# Fitting a minibinder to an archaeal GIY-YIG nuclease

The surface covered by this binder consisted of a helix, the loop leading into it and an exposed strand edge near the target's C-terminus. The target was a GIY-YIG nuclease family protein from a Candidatus Bathyarchaeota archaeon, and the binder was a 73-residue miniprotein that presented a β-sheet to it.

Target sequence: MLIKKESLNLLPSRGVYTLVILLIKNKTLKVGKFGKITFPKGYYAYTGSALGPHERSLQNRIYRHLSKEKTIRWHIDYLLKHKEAIVKAVLAAETDEKQKECEINKLIMKKLKGKIVVKGFGASDCKQNCESHLIFLNQKRNVEYAISILYQNYFNGKFMSIILV

Starting binder: DLVEKLIKLAEDYGFELVDQGEPSILEKGKIEQTYAAIFENDDYTLYIFIRYNPDNPKDNEVELRLEENEEEQ

Modelled complex:
Amino acid sequence: MLIKKESLNLLPSRGVYTLVILLIKNKTLKVGKFGKITFPKGYYAYTGSALGPHERSLQNRIYRHLSKEKTIRWHIDYLLKHKEAIVKAVLAAETDEKQKECEINKLIMKKLKGKIVVKGFGASDCKQNCESHLIFLNQKRNVEYAISILYQNYFNGKFMSIILV
Amino acid sequence: DLVEKLIKLAEDYGFELVDQGEPSILEKGKIEQTYAAIFENDDYTLYIFIRYNPDNPKDNEVELRLEENEEEQ
């Protein structure tokens, strides 16, 4: 279940990423200003970016997402702190362009026929009108491979898929 | 080659190729070269995966997974 920090060195130092999250039970959680949200069990894709140096690097962002002991910083932290939320894969691609986060999020939404549970989730900085950067994928399996294909085909630079099972 | 054979087989059974790629995947501490393809017909989605063994091609691992499509509303 735990990933060693050394494995994260294979990720690019900056870019966009998607977490594939399996929620093994329905969960009703209070999520900041969104209030009380019921998350159906199943697979989720959460897309973000980390374009800073050092502590704000992609490696450190992912390491923090995978840690269960953390203070709340992002909307996704409300979900990921629970043991029922299991990160199954991390997909990442090197880029300096913030807008690529929104672009890959839209591709995932379209290609995987995703649904939105919480409008505005993780999307406060999105200028491309994404309704959410947390996409519900039902109980459809193999989504980590589908997203890996999207990353490989969309990004021409460094790309890495990490399967955590 | 194996990919071409698998694509033709899927198409002969009425599946249409939706997407494919050859991602490098870190799994269980090992970097693996893979092939992944997604096919659909009216009722099912078919996934084809190959995990390549670069030292011995006859040890390549092929996996097929079939999922029922969700109904449109």

Nothing here was measured in a laboratory: all structures and binding effects were computed predictions. Each variant was built on and compared with the template, meaning the best design up to that point. Mutations always refer to the binder.

## 1. Val18Ala + Ala36Gln + Glu67Lys

Predicted binding was reduced, and the variant could not be placed reliably on the target. In the template, Val18 grazed the target's Lys111, Ala36 rested on its Ile149, and Glu67 lay against its Arg141 while hydrogen bonding to its Asn142. Lysine may have been repelled by that arginine, or glutamine may have crowded the isoleucine, but the effects could not be separated.

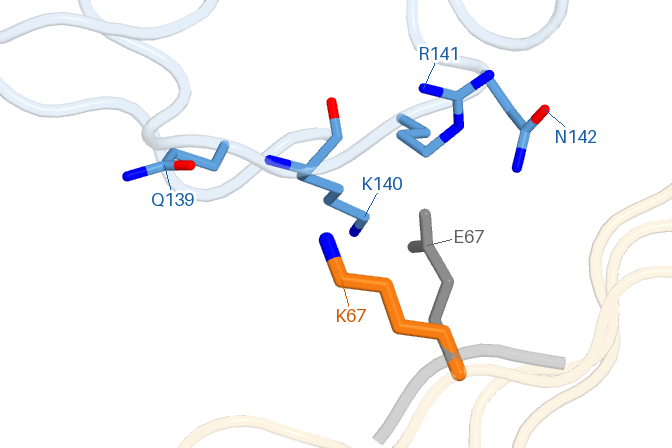
Glu67Lys near target Gln139 to Asn142, with the variant laid onto the earlier pose (old side chain gray, new one orange, target residues blue). These views use one predicted model apiece and draw its polar contacts as dashes; the text follows the consensus of the predictions, so the two can differ.

## 2. Ala36Glu

This mutation was predicted to be damaging, again leaving no dependable binding mode. Ala36, on the binder's second strand, had set its methyl group against target Ile149. A larger, charged side chain probably suited that greasy contact poorly.

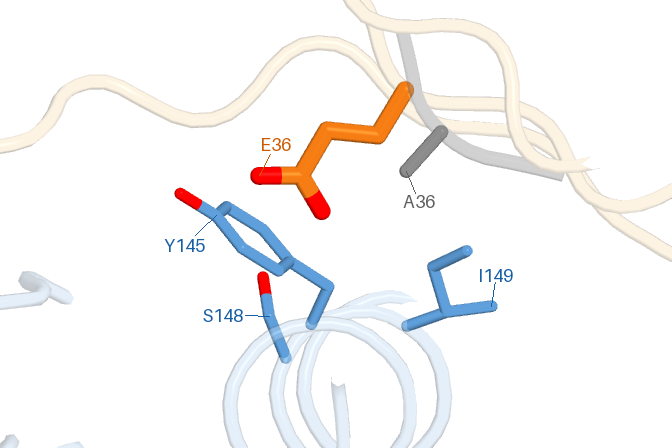
Ala36Glu beside target Tyr145, Ser148 and Ile149.

## 3. Phe49Ile

Predicted binding was essentially unchanged. On the third strand, isoleucine met target Asn142 and Tyr145 just as phenylalanine had, suggesting that an aromatic ring was optional. New contacts elsewhere, including a salt bridge from binder Glu70 to target Lys115, brought no net benefit, and Phe49 stayed.

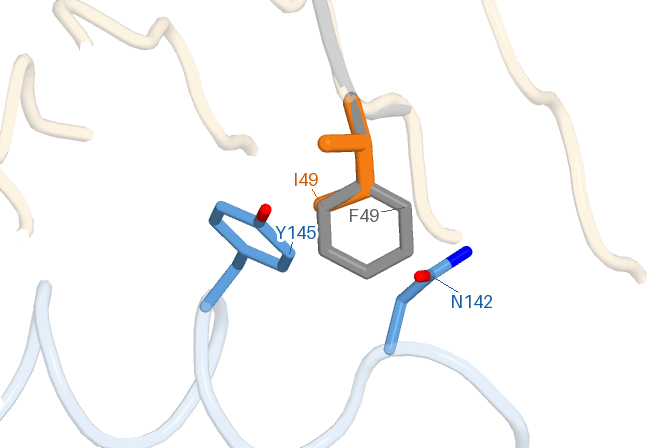
Phe49Ile with target Asn142 and Tyr145, the old binder laid onto the new pose.

## 4. Leu26Asn + Ile38Met + Glu70Gln

The variant was inferior by the score, and its position on the target was uncertain. Leu26 had touched target Leu10 and Ile162 while pairing its backbone with Ser161 and Ile163. Ile38 had covered target Ala146 and Ile149, whereas Glu70 had no consistent partner. Disturbing either nonpolar contact could have mattered, but neither mutation was tested alone.

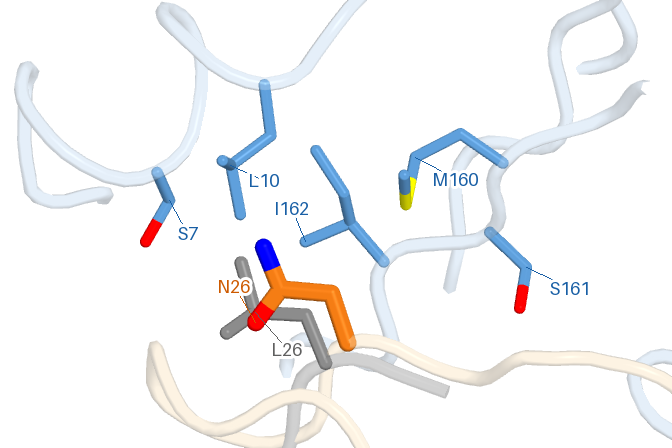
Leu26Asn near target Ser7, Leu10 and Met160 to Ile162.

## 5. Asp19Met

Predicted binding was improved. Asp19, on the first strand, had touched target Ile149 and hydrogen bonded to Asn153. Methionine gave up that bond but reached both Ala146 and Ile149, and a flexible, nonpolar chain plausibly matched this helix face better than a carboxylate. Although binder Leu26 lost its backbone bond to target Ile163, the variant became the template.

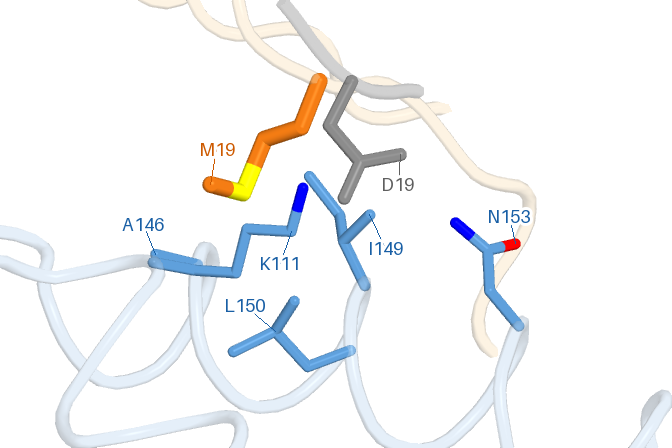
Asp19Met among target Lys111, Ala146, Ile149, Leu150 and Asn153.

## 6. Pro23Met

This variant was predicted to bind much more tightly. Methionine kept proline's contacts with target Ser148 and Phe159 and added Ile149. Farther along the first strand, binder Leu26 recovered its backbone bond to target Ile163, and binder Glu27 settled against the same residue. The longer side chain probably filled the space between helix and strand more fully, and removing proline may also have relaxed the backbone. Met23 was carried forward.

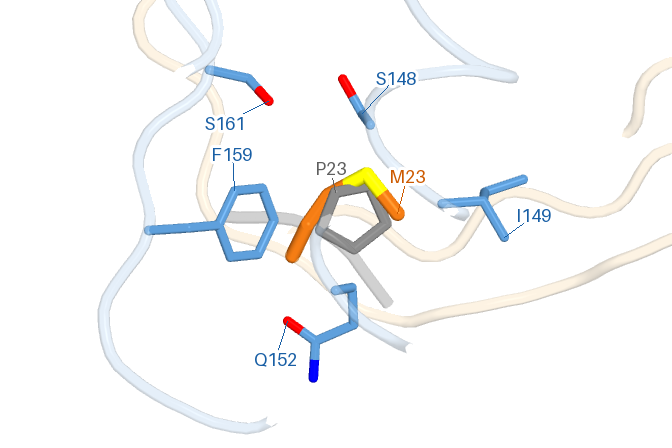
Pro23Met with target Ser148, Ile149, Gln152, Phe159 and Ser161.

## 7. Leu26Glu

The mutation was predicted to be tolerated. Glutamate preserved the backbone bonds to target Ser161 and Ile163, kept the contact with Ile162 and also reached Leu10. Strand pairing uses main-chain atoms, which may explain why even a charged side chain was acceptable. The template retained leucine.

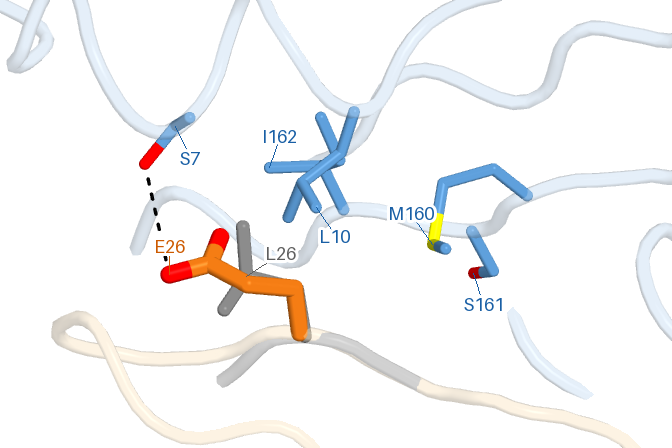
Leu26Glu next to target Ser7, Leu10 and Met160 to Ile162.

## 8. Leu26Phe + Ile38Val + Glu70Leu

Together, these mutations were predicted to be advantageous. Phe26 maintained the strand pairing and extended its contacts from target Ile162 to Ser7 and Leu10. Val38 withdrew from target Ala146 and only brushed Ile149. In this template, Glu70 had touched target Asn138 and bonded to the Gln139 backbone; leucine instead lay along Asn138, Gln139 and Lys140. Binder Glu27 also gained a hydrogen bond to target Tyr145.

Broader coverage by Phe26 and Leu70 may have outweighed the retreat at position 38, though no single mutation could take the credit. All three entered the template.

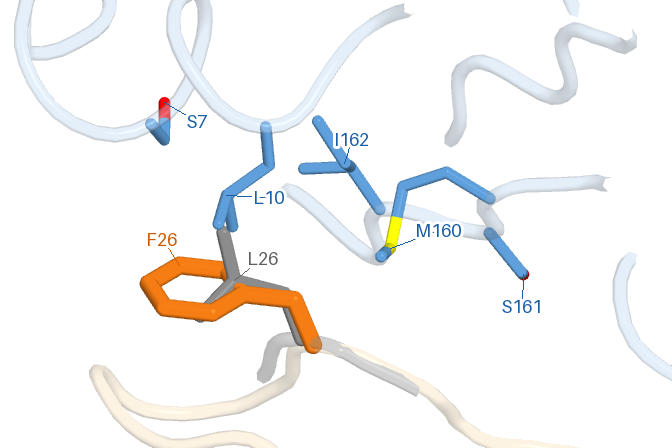
Leu26Phe facing target Ser7, Leu10 and Met160 to Ile162.

## 9. Thr34Ile + Glu67Gln

Predicted binding was stronger with this pair. Ile34 made a glancing contact with target Tyr145, where threonine had had no regular partner. On the fourth strand, Gln67 kept glutamate's bond to the target's Arg141 backbone and added one to the Gln139 backbone, while leaving Lys140. An amide can both donate and accept hydrogen bonds, which may have suited this loop.

Binder Tyr47 also moved its backbone partner from target Arg141 to Asn142 and reached Ala146, while binder Ile25 let go of target Tyr145 and Ile163. Both mutations were kept, their separate contributions unknown.

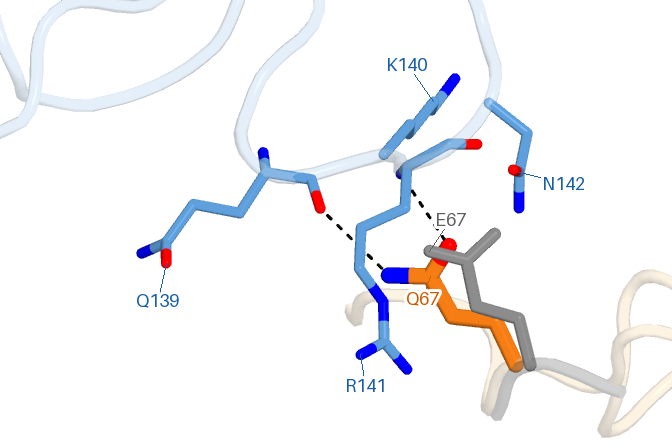
Glu67Gln along the target loop from Gln139 to Asn142.

## 10. Ile25Gln

The variant was predicted to bind more weakly. Glutamine retained the contact with target Ser161 and even added Ile163, but other binder contacts disappeared: Met23 with target Gln152, Glu27 with Tyr145, and Tyr47 with Ala146. The β-branched isoleucine may have helped hold the first strand in a shape that served the wider interface.

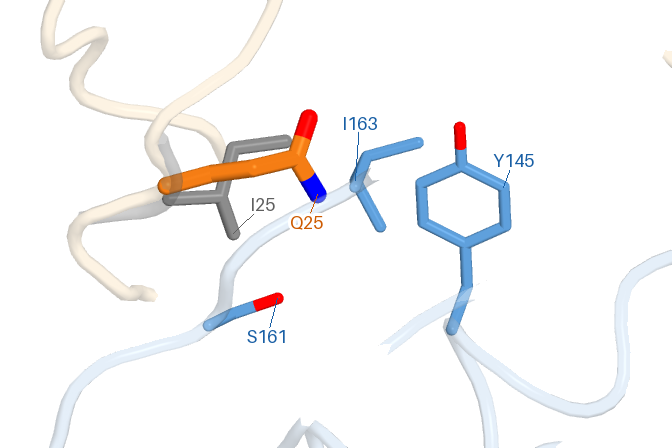
Ile25Gln near target Tyr145, Ser161 and Ile163.

## 11. Ala36Gly

Removing this methyl group reduced predicted binding. Glycine scarcely reached target Ile149. Binder Ile25 regained target Tyr145 and Ile163, but Met23 lost Gln152, and Tyr47 left Ala146 and returned its bond to the Arg141 backbone. Taken with Ala36Glu, this suggested a snug site where alanine supplied just enough nonpolar bulk, although glycine may also have loosened the strand.

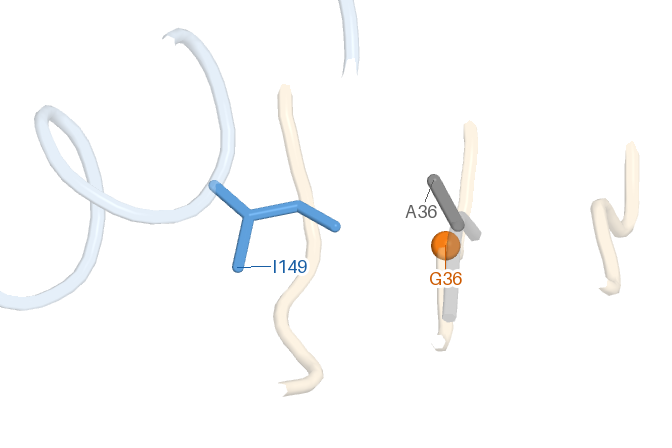
Ala36Gly opposite target Ile149.

## 12. Glu22Asp + Glu27Asp + Tyr47Arg

This combination was far inferior by the score and yielded no trustworthy complex. In the template, the Glu22 backbone bonded to target Gln152, Glu27 engaged Tyr145 and Ile163, and Tyr47 contacted Asn142 and Ala146. Aspartate at position 27 may have fallen short of its partners, and Arg47 may have brought positive charge too near target Arg141. The cause remained unresolved.

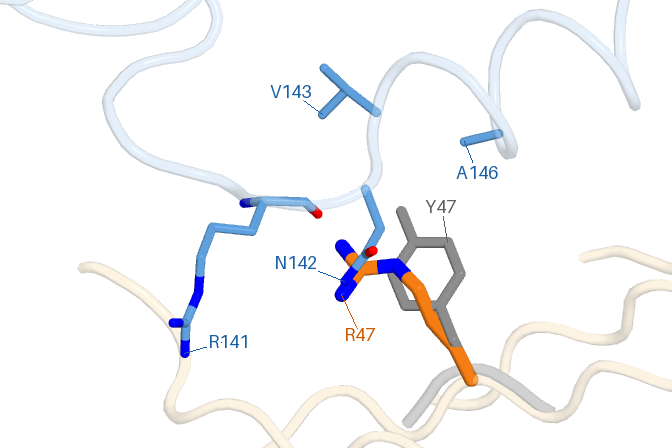
Tyr47Arg near target Arg141, Asn142, Val143 and Ala146, with the variant laid onto the earlier pose.

## 13. Ala37Glu

Predicted binding was much weaker. Ala37 had only skimmed target Ile149, and glutamate found no lasting partner. Binder Ala36 lost Ile149, and Glu22 and Met23 both lost target Gln152, although Ile25 regained Tyr145 and Ile163. Neighboring strand residues point in opposite directions, so the new charge may have faced the binder's interior and distorted the sheet.

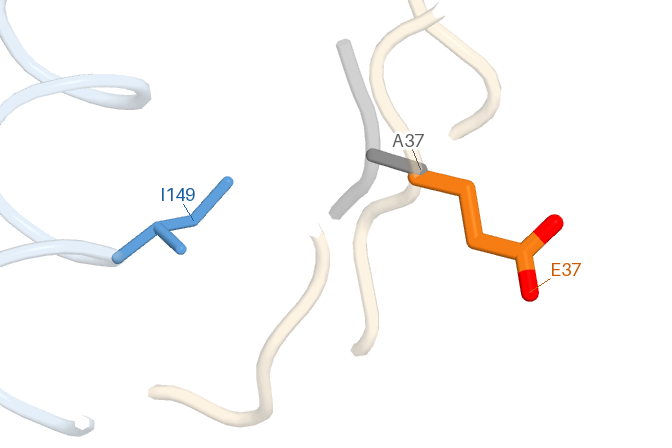
Ala37Glu and target Ile149.

## 14. Glu72Asp

Shortening this side chain left predicted binding about the same. Near the binder's C-terminus, aspartate formed a salt bridge with target Lys115, which glutamate had hardly contacted. Exposed ion pairs compete with water, perhaps explaining the lack of benefit. The mutation was not adopted.

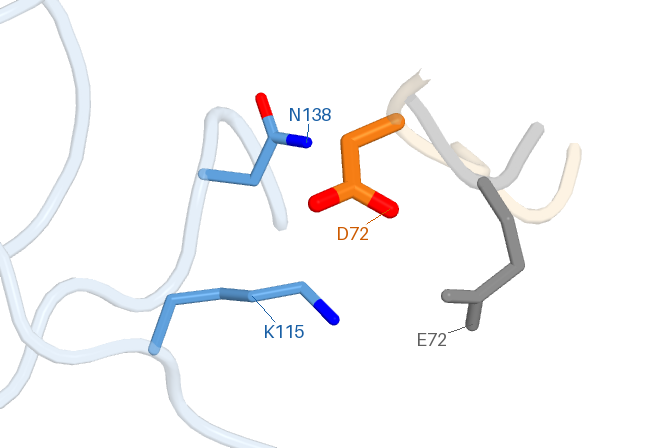
Glu72Asp near target Lys115 and Asn138.

## 15. Glu4Asp + Met19Asp + Glu22Pro

These mutations were predicted to be highly damaging. Position 4, in the binder's helix, had no steady partner with either residue. Asp19 restored the bond to target Asn153 and kept Ile149, but surrendered methionine's contacts with Ala146 and Leu150. Pro22 touched target Gln152 without the former backbone hydrogen bond, consistent with proline's missing amide hydrogen. Binder Met23 also lost Gln152, and Tyr47 lost Ala146. Variant 5 suggested that reverting position 19 explained part of the loss.

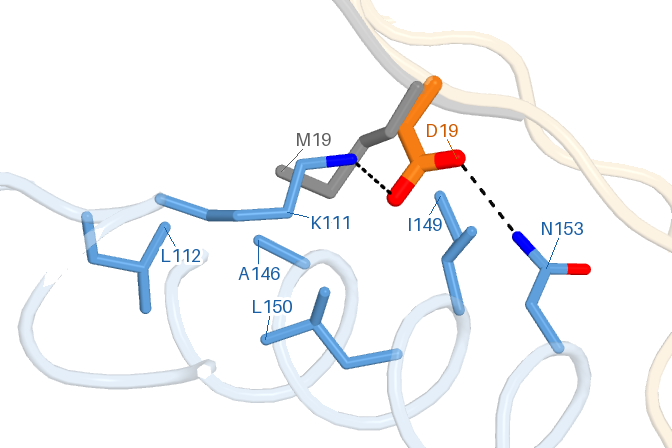
Met19Asp among target Lys111, Leu112, Ala146, Ile149, Leu150 and Asn153.

## 16. Tyr47Met

Methionine was predicted to be tolerated here. It stayed against target Asn142 but lacked tyrosine's bond to that residue's backbone and its contact with Ala146. Binder Ile25 regained target Tyr145, possibly compensating. Tyr47 remained in the template, though its hydroxyl appeared dispensable.

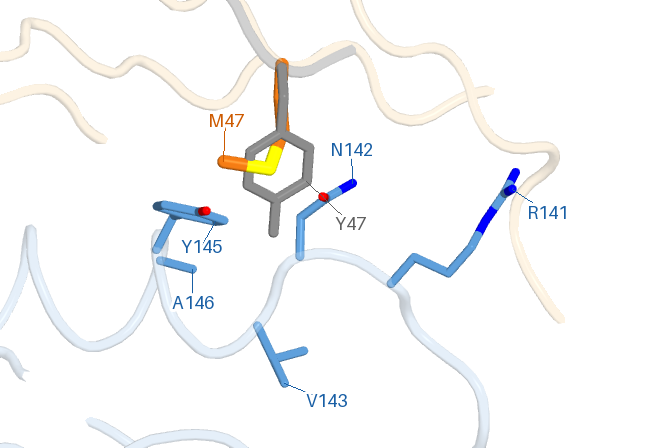
Tyr47Met beside target Arg141 to Val143, Tyr145 and Ala146.

## 17. Lys28Arg + Leu70Phe

Predicted binding was effectively unchanged. Arg28, like lysine, made only marginal contact with target Ile163, and Phe70 covered the same target stretch as leucine, Asn138 to Lys140. Neither loop mutation found a new partner, and neither was kept.

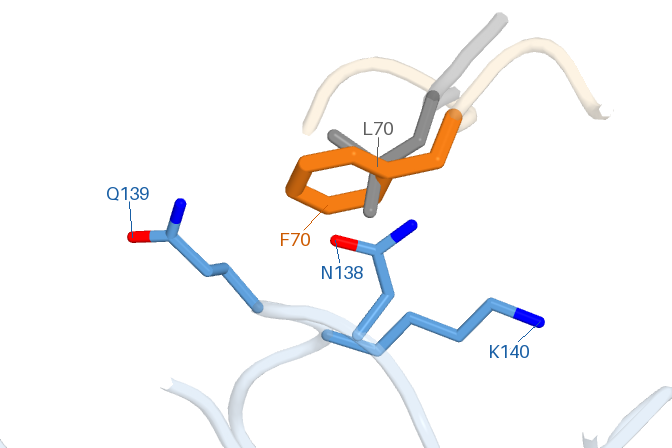
Leu70Phe against target Asn138, Gln139 and Lys140.

## What the target wanted

The best design was variant 9, carrying Asp19Met + Pro23Met + Leu26Phe + Thr34Ile + Ile38Val + Glu67Gln + Glu70Leu. It was far superior to the starting binder by the score, and its interface was modelled with confidence.

Final binder: DLVEKLIKLAEDYGFELVMQGEMSIFEKGKIEQIYAAVFENDDYTLYIFIRYNPDNPKDNEVELRLQENLEEQ

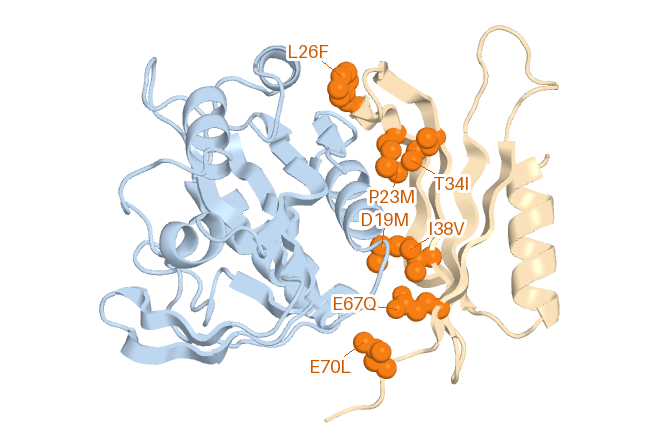
The final complex, with the target pale blue, the binder pale orange and side chains that differ from the start as orange spheres.

Above all, the predictions favored nonpolar coverage of the target helix around Ile149. Binder Met19 spanned target Ala146, Ile149 and Leu150, Met23 bridged the helix and Phe159, and Ala36 supplied a small, close contact. The binder's backbone at positions 20 and 22 bonded to target Asn153 and Gln152.

Along the target's strand edge, the preferred design paired the backbone of position 26 with Ser161 and Ile163. Phenylalanine there also reached target Leu10, flanked by binder Ile25 and Glu27. At the target's Asn138 to Asn142 loop, it used hydrogen-bonding side chains, Arg65 and Gln67, plus a bulky nonpolar residue at position 70. Positions 47 and 49 each accepted a nonaromatic, hydrophobic replacement.

The predictions argued against glutamate at binder positions 36 and 37, glycine at 36, glutamine at 25 and aspartate at 19. Proline at 22, arginine at 47 and lysine at 67 were suspect, but appeared only in combinations. Extra salt bridges to target Lys115 offered no clear predicted gain.